# Mutating an antibody Fv against CGI-121

The target was the kinase binding protein CGI-121 from Nitrosocosmicus.

Target sequence: MSNIITVGGLKARVFVVAFFDSNVKRVYEEIKKNSDYNNLDLIFVNAHLVFGIEHIIGIMKIINERKRRNIVSEIKNLEVEFLMRICCTDQISEALRLNFGDKSNKDFVIIILTDDNNSQKLMGIEKEFERYGTVKYASKEKNDNNGITSYQYDSRDKEEILIPSDNSKRDYIINTLFKEKIKAPRSELFTNDIEFLKFLVERAAISLG

Starting Fv, numbered sequentially along each chain: VH: EVQLQQSGAELVKAGASVKLSCPASGLTFTYFIIHWVKQRPEQGLEWIGRISSENKKTKFDPKFQGKATITADTSSNTAYLQLSSLTSEDTAVYYCARTDERMFAYWGQGTTLTVSS VL: DIQMTQSSSSFSVSLGDRVTITCKATEDIWFLLAWYQQKPGSAPRLLISGANKLHTGVPSRFSGSGSGKDYTLSITSLQTEDVATYYCQQSLQFPLTFGGGTKLEIK

This is the structural model for those sequences.
Amino acid sequence: MSNIITVGGLKARVFVVAFFDSNVKRVYEEIKKNSDYNNLDLIFVNAHLVFGIEHIIGIMKIINERKRRNIVSEIKNLEVEFLMRICCTDQISEALRLNFGDKSNKDFVIIILTDDNNSQKLMGIEKEFERYGTVKYASKEKNDNNGITSYQYDSRDKEEILIPSDNSKRDYIINTLFKEKIKAPRSELFTNDIEFLKFLVERAAISLG
Amino acid sequence: EVQLQQSGAELVKAGASVKLSCPASGLTFTYFIIHWVKQRPEQGLEWIGRISSENKKTKFDPKFQGKATITADTSSNTAYLQLSSLTSEDTAVYYCARTDERMFAYWGQGTTLTVSS
Amino acid sequence: DIQMTQSSSSFSVSLGDRVTITCKATEDIWFLLAWYQQKPGSAPRLLISGANKLHTGVPSRFSGSGSGKDYTLSITSLQTEDVATYYCQQSLQFPLTFGGGTKLEIK
Repeated sequence: MSNIITVGGLKARVFVVAFFDSNVKRVYEEIKKNSDYNNLDLIFVNAHLVFGIEHIIGIMKIINERKRRNIVSEIKNLEVEFLMRICCTDQISEALRLNFGDKSNKDFVIIILTDDNNSQKLMGIEKEFERYGTVKYASKEKNDNNGITSYQYDSRDKEEILIPSDNSKRDYIINTLFKEKIKAPRSELFTNDIEFLKFLVERAAISLG
Repeated sequence: EVQLQQSGAELVKAGASVKLSCPASGLTFTYFIIHWVKQRPEQGLEWIGRISSENKKTKFDPKFQGKATITADTSSNTAYLQLSSLTSEDTAVYYCARTDERMFAYWGQGTTLTVSS
Repeated sequence: DIQMTQSSSSFSVSLGDRVTITCKATEDIWFLLAWYQQKPGSAPRLLISGANKLHTGVPSRFSGSGSGKDYTLSITSLQTEDVATYYCQQSLQFPLTFGGGTKLEIK
């Protein structure tokens, strides 16, 4: 019935939209202006910045742990916090520029977060996005020799959302977020995708303090 | 809940320094971010800077670098604003404030500082 | 640094009026804008966060709108208690900056 990710009290629905308009920022602005949706924690993440579903889960774990520890954050907007952690930066403007500035990619991971127990609010929102793009669903999980993992969410409706963790995405993330900090070839720094994912999640954890 | 009870009015001579306080009740100071905002008589609002109680890091508007120092004392749950080398341009009301998302939902009542020649 | 401009420093208004106050940023601030009300002798009061989200306890006659660099605060059916100075503030990046303020005065 449901493809909802749960980490403690934090719940997320995740899907991919291939937007019709290359200016995804304009779509973002239209949705944010709409009073029906302006109170939702809707996160638009450039799919090139997401290293598999486990990347998203790792960030949700960070957010949940900080809530458990009652740590007051400068940023209480889950949308903004999530983007900053994906981009491993404490600068909101940098996260937005990195996320929306590459207009060559129209594929975005849409993340809808809530911290209440009513998971029914998460269902059906992908229909709202059909006006703006094609909603993509993950295939069955597969591993290839380059460490790419595609996930199938357990759902009675059998929807597929593809969030790959391939070598080209790894190289993009390194070049985009860590260009001046990581100079060595990928194979010398990260022997497998688990190590790179761990690095990303650790950098996300320390980026906001 | 959280209350930001600022110190009383100050009259200070030009060239001196002053330390304004923002005691907070109902919180553990190590988990809060306190901002300071200046308002000159009949003028607008001007952000000075802030301190994070989690890691004690500060941020300032460049206009206040060297003028303002922001500190916190966790044993007393108090944030402080120190202003040095006072001039008549420092005559203002100084607010401390706590944010949600860098938007100031909680304000102290303000401390009036008057700098005399 | 991001500068915030409120083009009108004051408005003369009548009770019951619809009032629109504008705020312009020097760069896109991505809805990261707050509106404050300040009455003489008092600290500012948060009205609107996130450009269009009404803060708890604020009357529904207040609303916010806008995107990009251009934002507005609207007051429908102006009341006597709404006579105040209104400030916008961006929260995108440090230093945090305020508009110069717009004062409402009763005719």

All structures and changes in binding reported here were computed, not measured.

## VH Glu101 to Asn

Mutating Glu101 to Asn in CDR-H3 was predicted to stabilize the complex. Both residues made a backbone hydrogen bond with the target's Glu74 and packed against its Asn77, but Asn gave up contacts with Lys76 and the Asn77 backbone. Those losses do not explain the gain, though removing a negative charge near Glu74 may have helped. This mutant became the baseline.

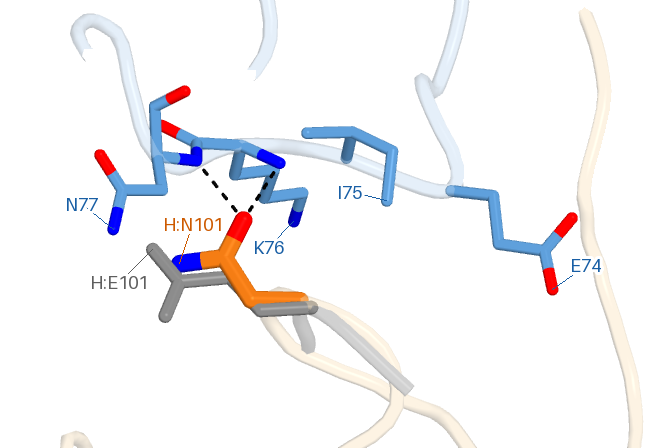
VH Glu101 (gray) to Asn (orange), with target residues Glu74 through Asn77 (blue). In every panel, a dashed line is a polar contact in that particular model; the description keeps to bonds found in a majority of the models.

## VH Phe29 to Tyr

Once Phe29 to Tyr was introduced in CDR-H1, the modelled interaction stayed about as strong. Phe lay against the target's Asn70 and Val72. Tyr also reached Ile71 and hydrogen-bonded to Lys76, but an exposed hydrogen bond may do little more than replace one with water. The baseline stood.

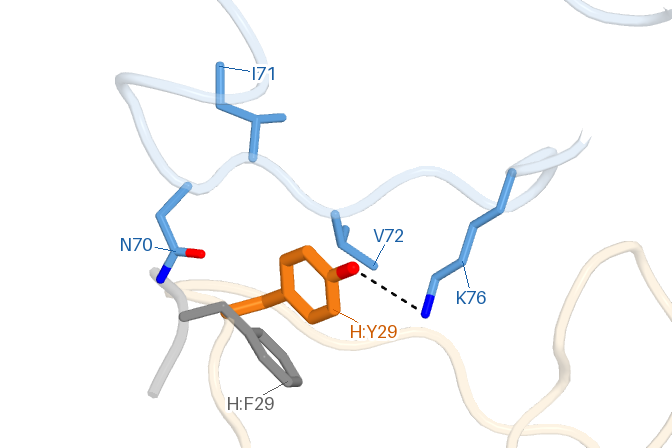
VH Phe29 to Tyr, with target Asn70, Ile71, Val72 and Lys76.

## VH Thr99 to Lys

After Thr99 to Lys in CDR-H3, the predicted affinity was far lower. Thr had only grazed the target's Glu74, and the mutant could not be placed reliably on the target. Despite the opposite charges, Lys was probably too long for this spot. It was dropped.

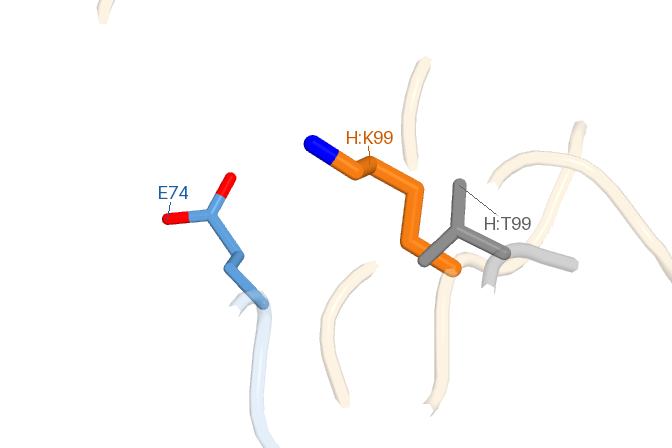
VH Thr99 to Lys, with target Glu74.

## VH Arg50 to Tyr and VL Ser91 to Arg

Together, Arg50 to Tyr in CDR-H2 and Ser91 to Arg in CDR-L3 hindered predicted binding. Arg50 had formed a salt bridge with the target's Glu74, whereas Tyr merely brushed Asp90 in a shifted pose. VL position 91 stayed at the fringe of the target's Ile92. The lost bridge is a likely cause, although neither mutation was tested alone. Neither was kept.

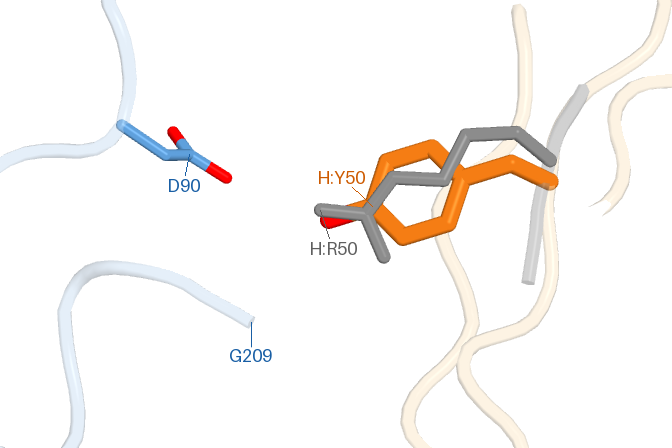
VH Arg50 to Tyr, with target Asp90 and Gly209 and the old binder overlaid on the new pose.

## VH Thr30 to Ser and Phe32 to Pro

With Thr30 to Ser and Phe32 to Pro in CDR-H1, the Fv was expected to bind much less readily. The backbone hydrogen bond from position 30 moved from the target's Asn70 to Val72, and Pro lost Phe's light touch on Val72. Proline restricts the backbone and may have reshaped the loop, but Ser could share the blame. Both were discarded.

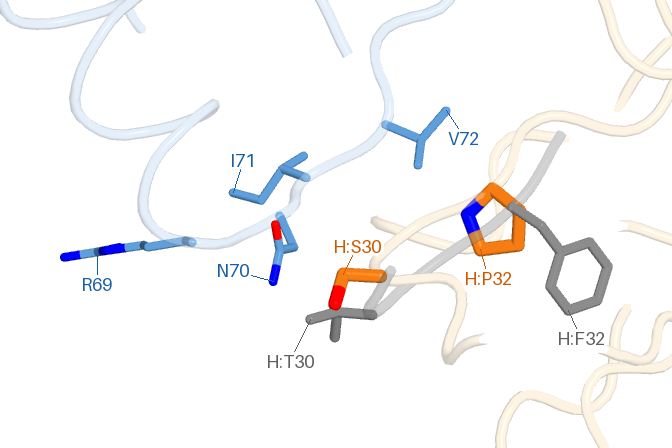
VH Thr30 to Ser and Phe32 to Pro, with target residues Arg69 through Val72.

## VH Phe29 to Trp and VL Leu32 to Phe

Pairing Phe29 to Trp with Leu32 to Phe stabilized the computed complex. In CDR-L1, Leu32 had packed only against the target's Ile92, while Phe reached Val80 and Leu96 too, plausibly covering this hydrophobic patch better. VH Trp29 kept the target's Val72 but lost Asn70 in this model, and VH His35 gained a hydrogen bond to its Glu74. The credit could not be divided, and both mutations entered the baseline.

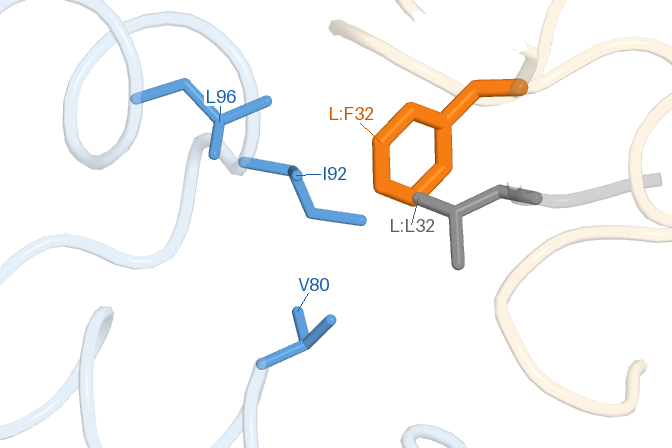
VL Leu32 to Phe, with target Val80, Ile92 and Leu96.

## VL Trp30 to Phe

Once Trp30 to Phe was made in CDR-L1, the predicted interaction persisted largely unaltered. Trp had rested on the target's Lys25, Leu96 and Phe100, and the smaller ring retained only Lys25. VL Asp28 also lost its salt bridge to that lysine. The contacts do not explain why this cost so little. Trp stayed.

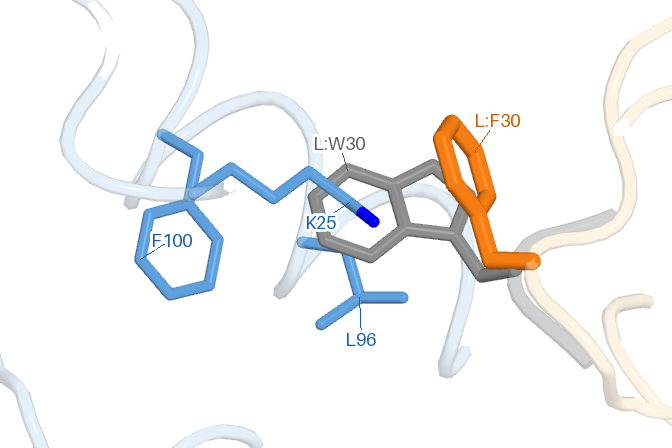
VL Trp30 to Phe, with target Lys25, Leu96 and Phe100.

## VH Thr99 to Ala and VL Leu92 to Phe

After Thr99 to Ala and Leu92 to Phe, the modelled affinity was higher. In CDR-L3, Phe preserved Leu's contacts with the target's Ile92 and Ser93 and added Leu96, while VL Glu27 gained a salt bridge to its Arg97. In this baseline VH Thr99 had hydrogen-bonded to the target's Glu74, and Ala packed against it instead. Fuller hydrophobic coverage and a compact residue at 99 could each have contributed. Both were carried forward.

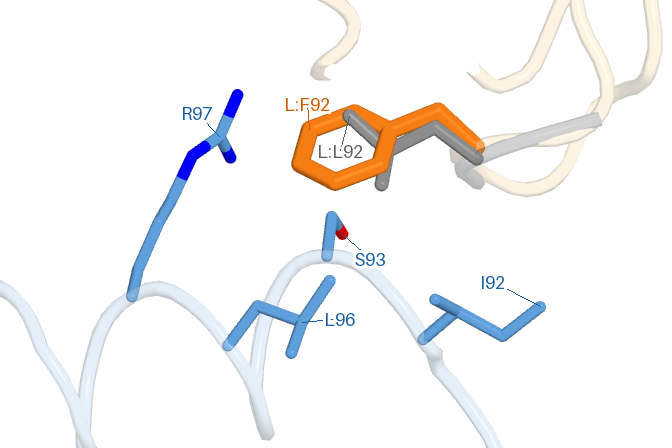
VL Leu92 to Phe, with target Ile92, Ser93, Leu96 and Arg97.

## VL Phe31 to Gly

Phe31 to Gly in CDR-L1 was roughly neutral for predicted binding. By now Phe only skimmed the target's Glu29, and Gly made no lasting contact, so the ring apparently contributed little. The baseline was retained.

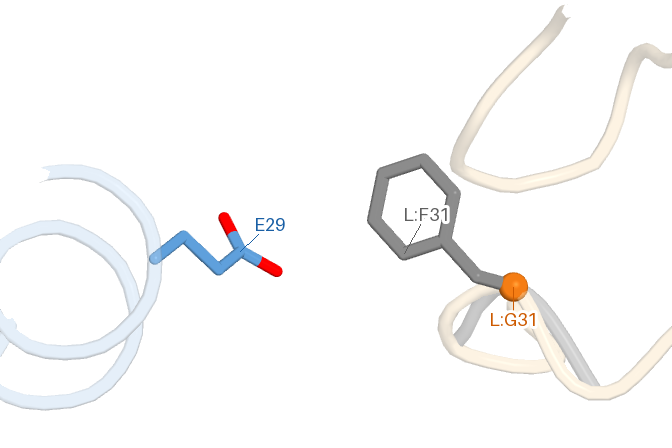
VL Phe31 to Gly, with target Glu29.

## VH Thr30 to Ile and Asp100 to Ser

Carrying Thr30 to Ile and Asp100 to Ser, the Fv was expected to bind much as before. Thr had hydrogen-bonded to the backbone of the target's Arg69 and Asn70, which Ile, lacking a hydroxyl, only grazed. In CDR-H3, Ser packed against the target's Lys76 just as Asp had. Those hydrogen bonds seemed dispensable, unless Ser offset their loss. Neither mutation was adopted.

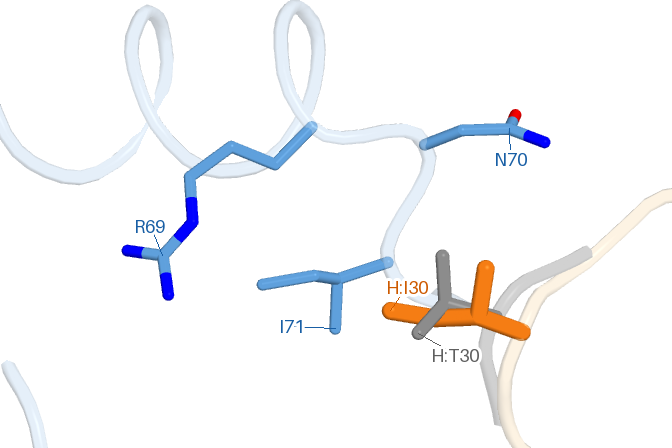
VH Thr30 to Ile, with target Arg69, Asn70 and Ile71.

## VH Thr28 to Asp

Thr28 to Asp in CDR-H1 left the computed complex about as stable. Both residues hydrogen-bonded to the target's Asn70 through their own backbone, which may be why the side chain mattered little. The baseline kept Thr.

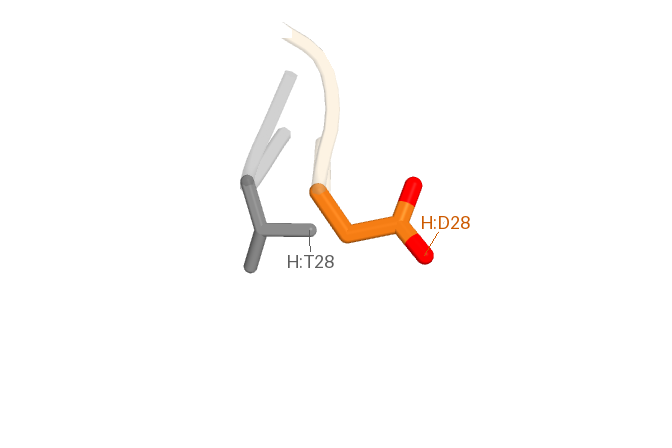
VH Thr28 to Asp, with no target residue near enough to be drawn.

## VH Asp100 to Lys and Asn101 to His

Once Asp100 to Lys and Asn101 to His were introduced, the predicted interaction weakened. Lys, like Asp, lay against the target's Lys76. His kept the backbone bond to its Glu74 and added packing on Ile75 and Asn77, but lost Asn's hydrogen bond to the Asn77 backbone. Repulsion between the lysines or a poorer fit for His could be responsible. Both were set aside.

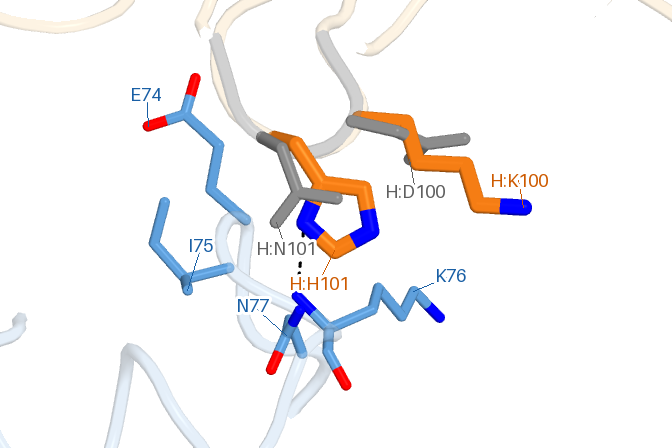
VH Asp100 to Lys and Asn101 to His, with target residues Glu74 through Asn77.

## VL Gln93 to Ala

After Gln93 to Ala in CDR-L3, the modelled affinity was about the same. Gln had hydrogen-bonded to the target's Ser93 and Arg97, whereas Ala just brushed its Gln91 and Ser93. Water may have satisfied those polar groups equally well. Gln remained.

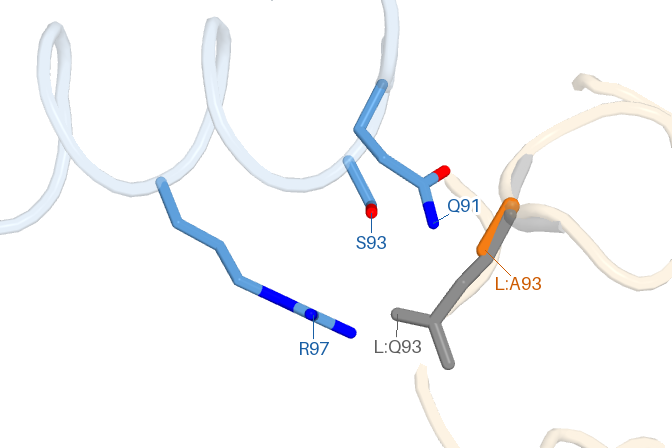
VL Gln93 to Ala, with target Gln91, Ser93 and Arg97.

## VH Asp100 to Gly

For this Fv, Asp100 to Gly neither helped nor hindered predicted binding appreciably. Gly lost most of Asp's packing on the target's Lys76, but the like-charge approach of VH Arg98 to that lysine also disappeared, perhaps compensating. The baseline did not change.

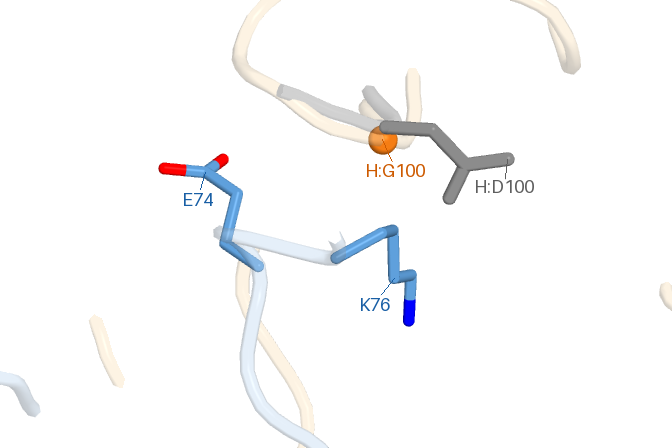
VH Asp100 to Gly, with target Glu74 and Lys76.

## VH Tyr31 to Arg and VL Phe31 to Tyr

With VH Tyr31 to Arg and VL Phe31 to Tyr, the Fv was expected to bind about as readily. Arg took over Tyr's packing on the target's Ile71, presumably through its aliphatic stem, and the VL ring still only skimmed the target's Glu29. VH Thr30 lost its hydrogen bonds, while VH Asp100 gained a salt bridge to the target's Lys76. Neither mutation was kept.

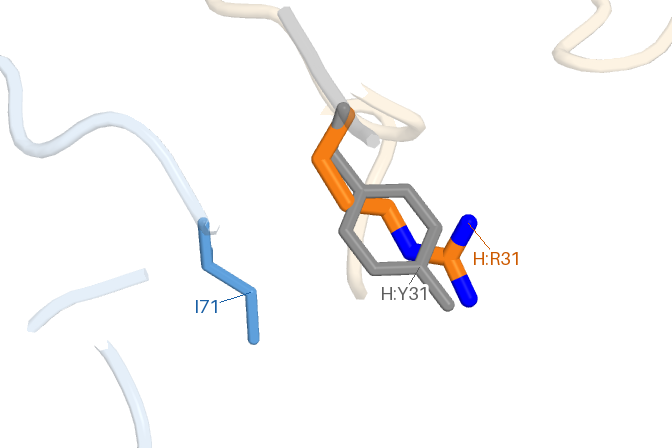
VH Tyr31 to Arg, with target Ile71.

## The final design

The best design combined VH Phe29 to Trp, Thr99 to Ala and Glu101 to Asn with VL Leu32 to Phe and Leu92 to Phe. It was predicted to bind far better than the starting Fv, with a confidently modelled interface.

Final sequences: VH: EVQLQQSGAELVKAGASVKLSCPASGLTWTYFIIHWVKQRPEQGLEWIGRISSENKKTKFDPKFQGKATITADTSSNTAYLQLSSLTSEDTAVYYCARADNRMFAYWGQGTTLTVSS VL: DIQMTQSSSSFSVSLGDRVTITCKATEDIWFFLAWYQQKPGSAPRLLISGANKLHTGVPSRFSGSGSGKDYTLSITSLQTEDVATYYCQQSFQFPLTFGGGTKLEIK

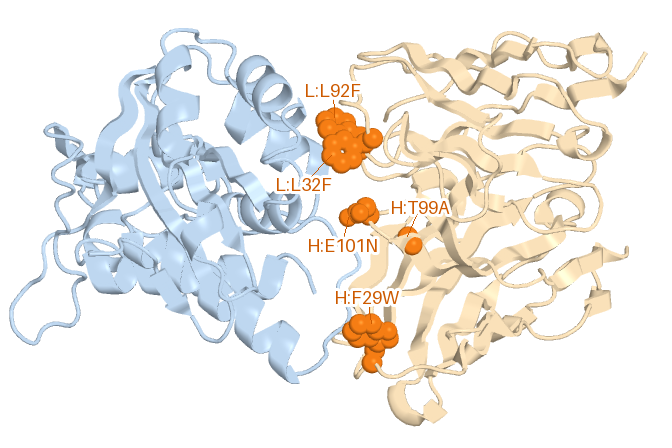
The final complex, with the target pale blue, the Fv pale orange and the mutated side chains as orange spheres.

## What this target wants

The predictions favor a binder that grips two regions. On the target's loop from Asn70 to Asn77, Glu74 is the hub, held by salt bridges from VH Arg50 and Arg102 and a hydrogen bond from His35. The preferred design has a small residue at VH 99, a compact, neutral Asn at VH 101 and an aromatic at VH 29 against the start of that loop.

On the target's hydrophobic patch of Val80, Ile92 and Leu96, the predictions favor Phe at VL 32 and 92, although each arrived with a partner mutation. VH 28 and 31 and VL 30, 31 and 93 appear more forgiving, and peripheral hydrogen bonds seem to count for little.

The clearest thing to avoid is Lys at VH 99. Replacing VH Arg50, putting Pro at VH 32 and placing Lys at VH 100 beside the target's Lys76 also look risky, though each lowered predicted binding only as part of a pair.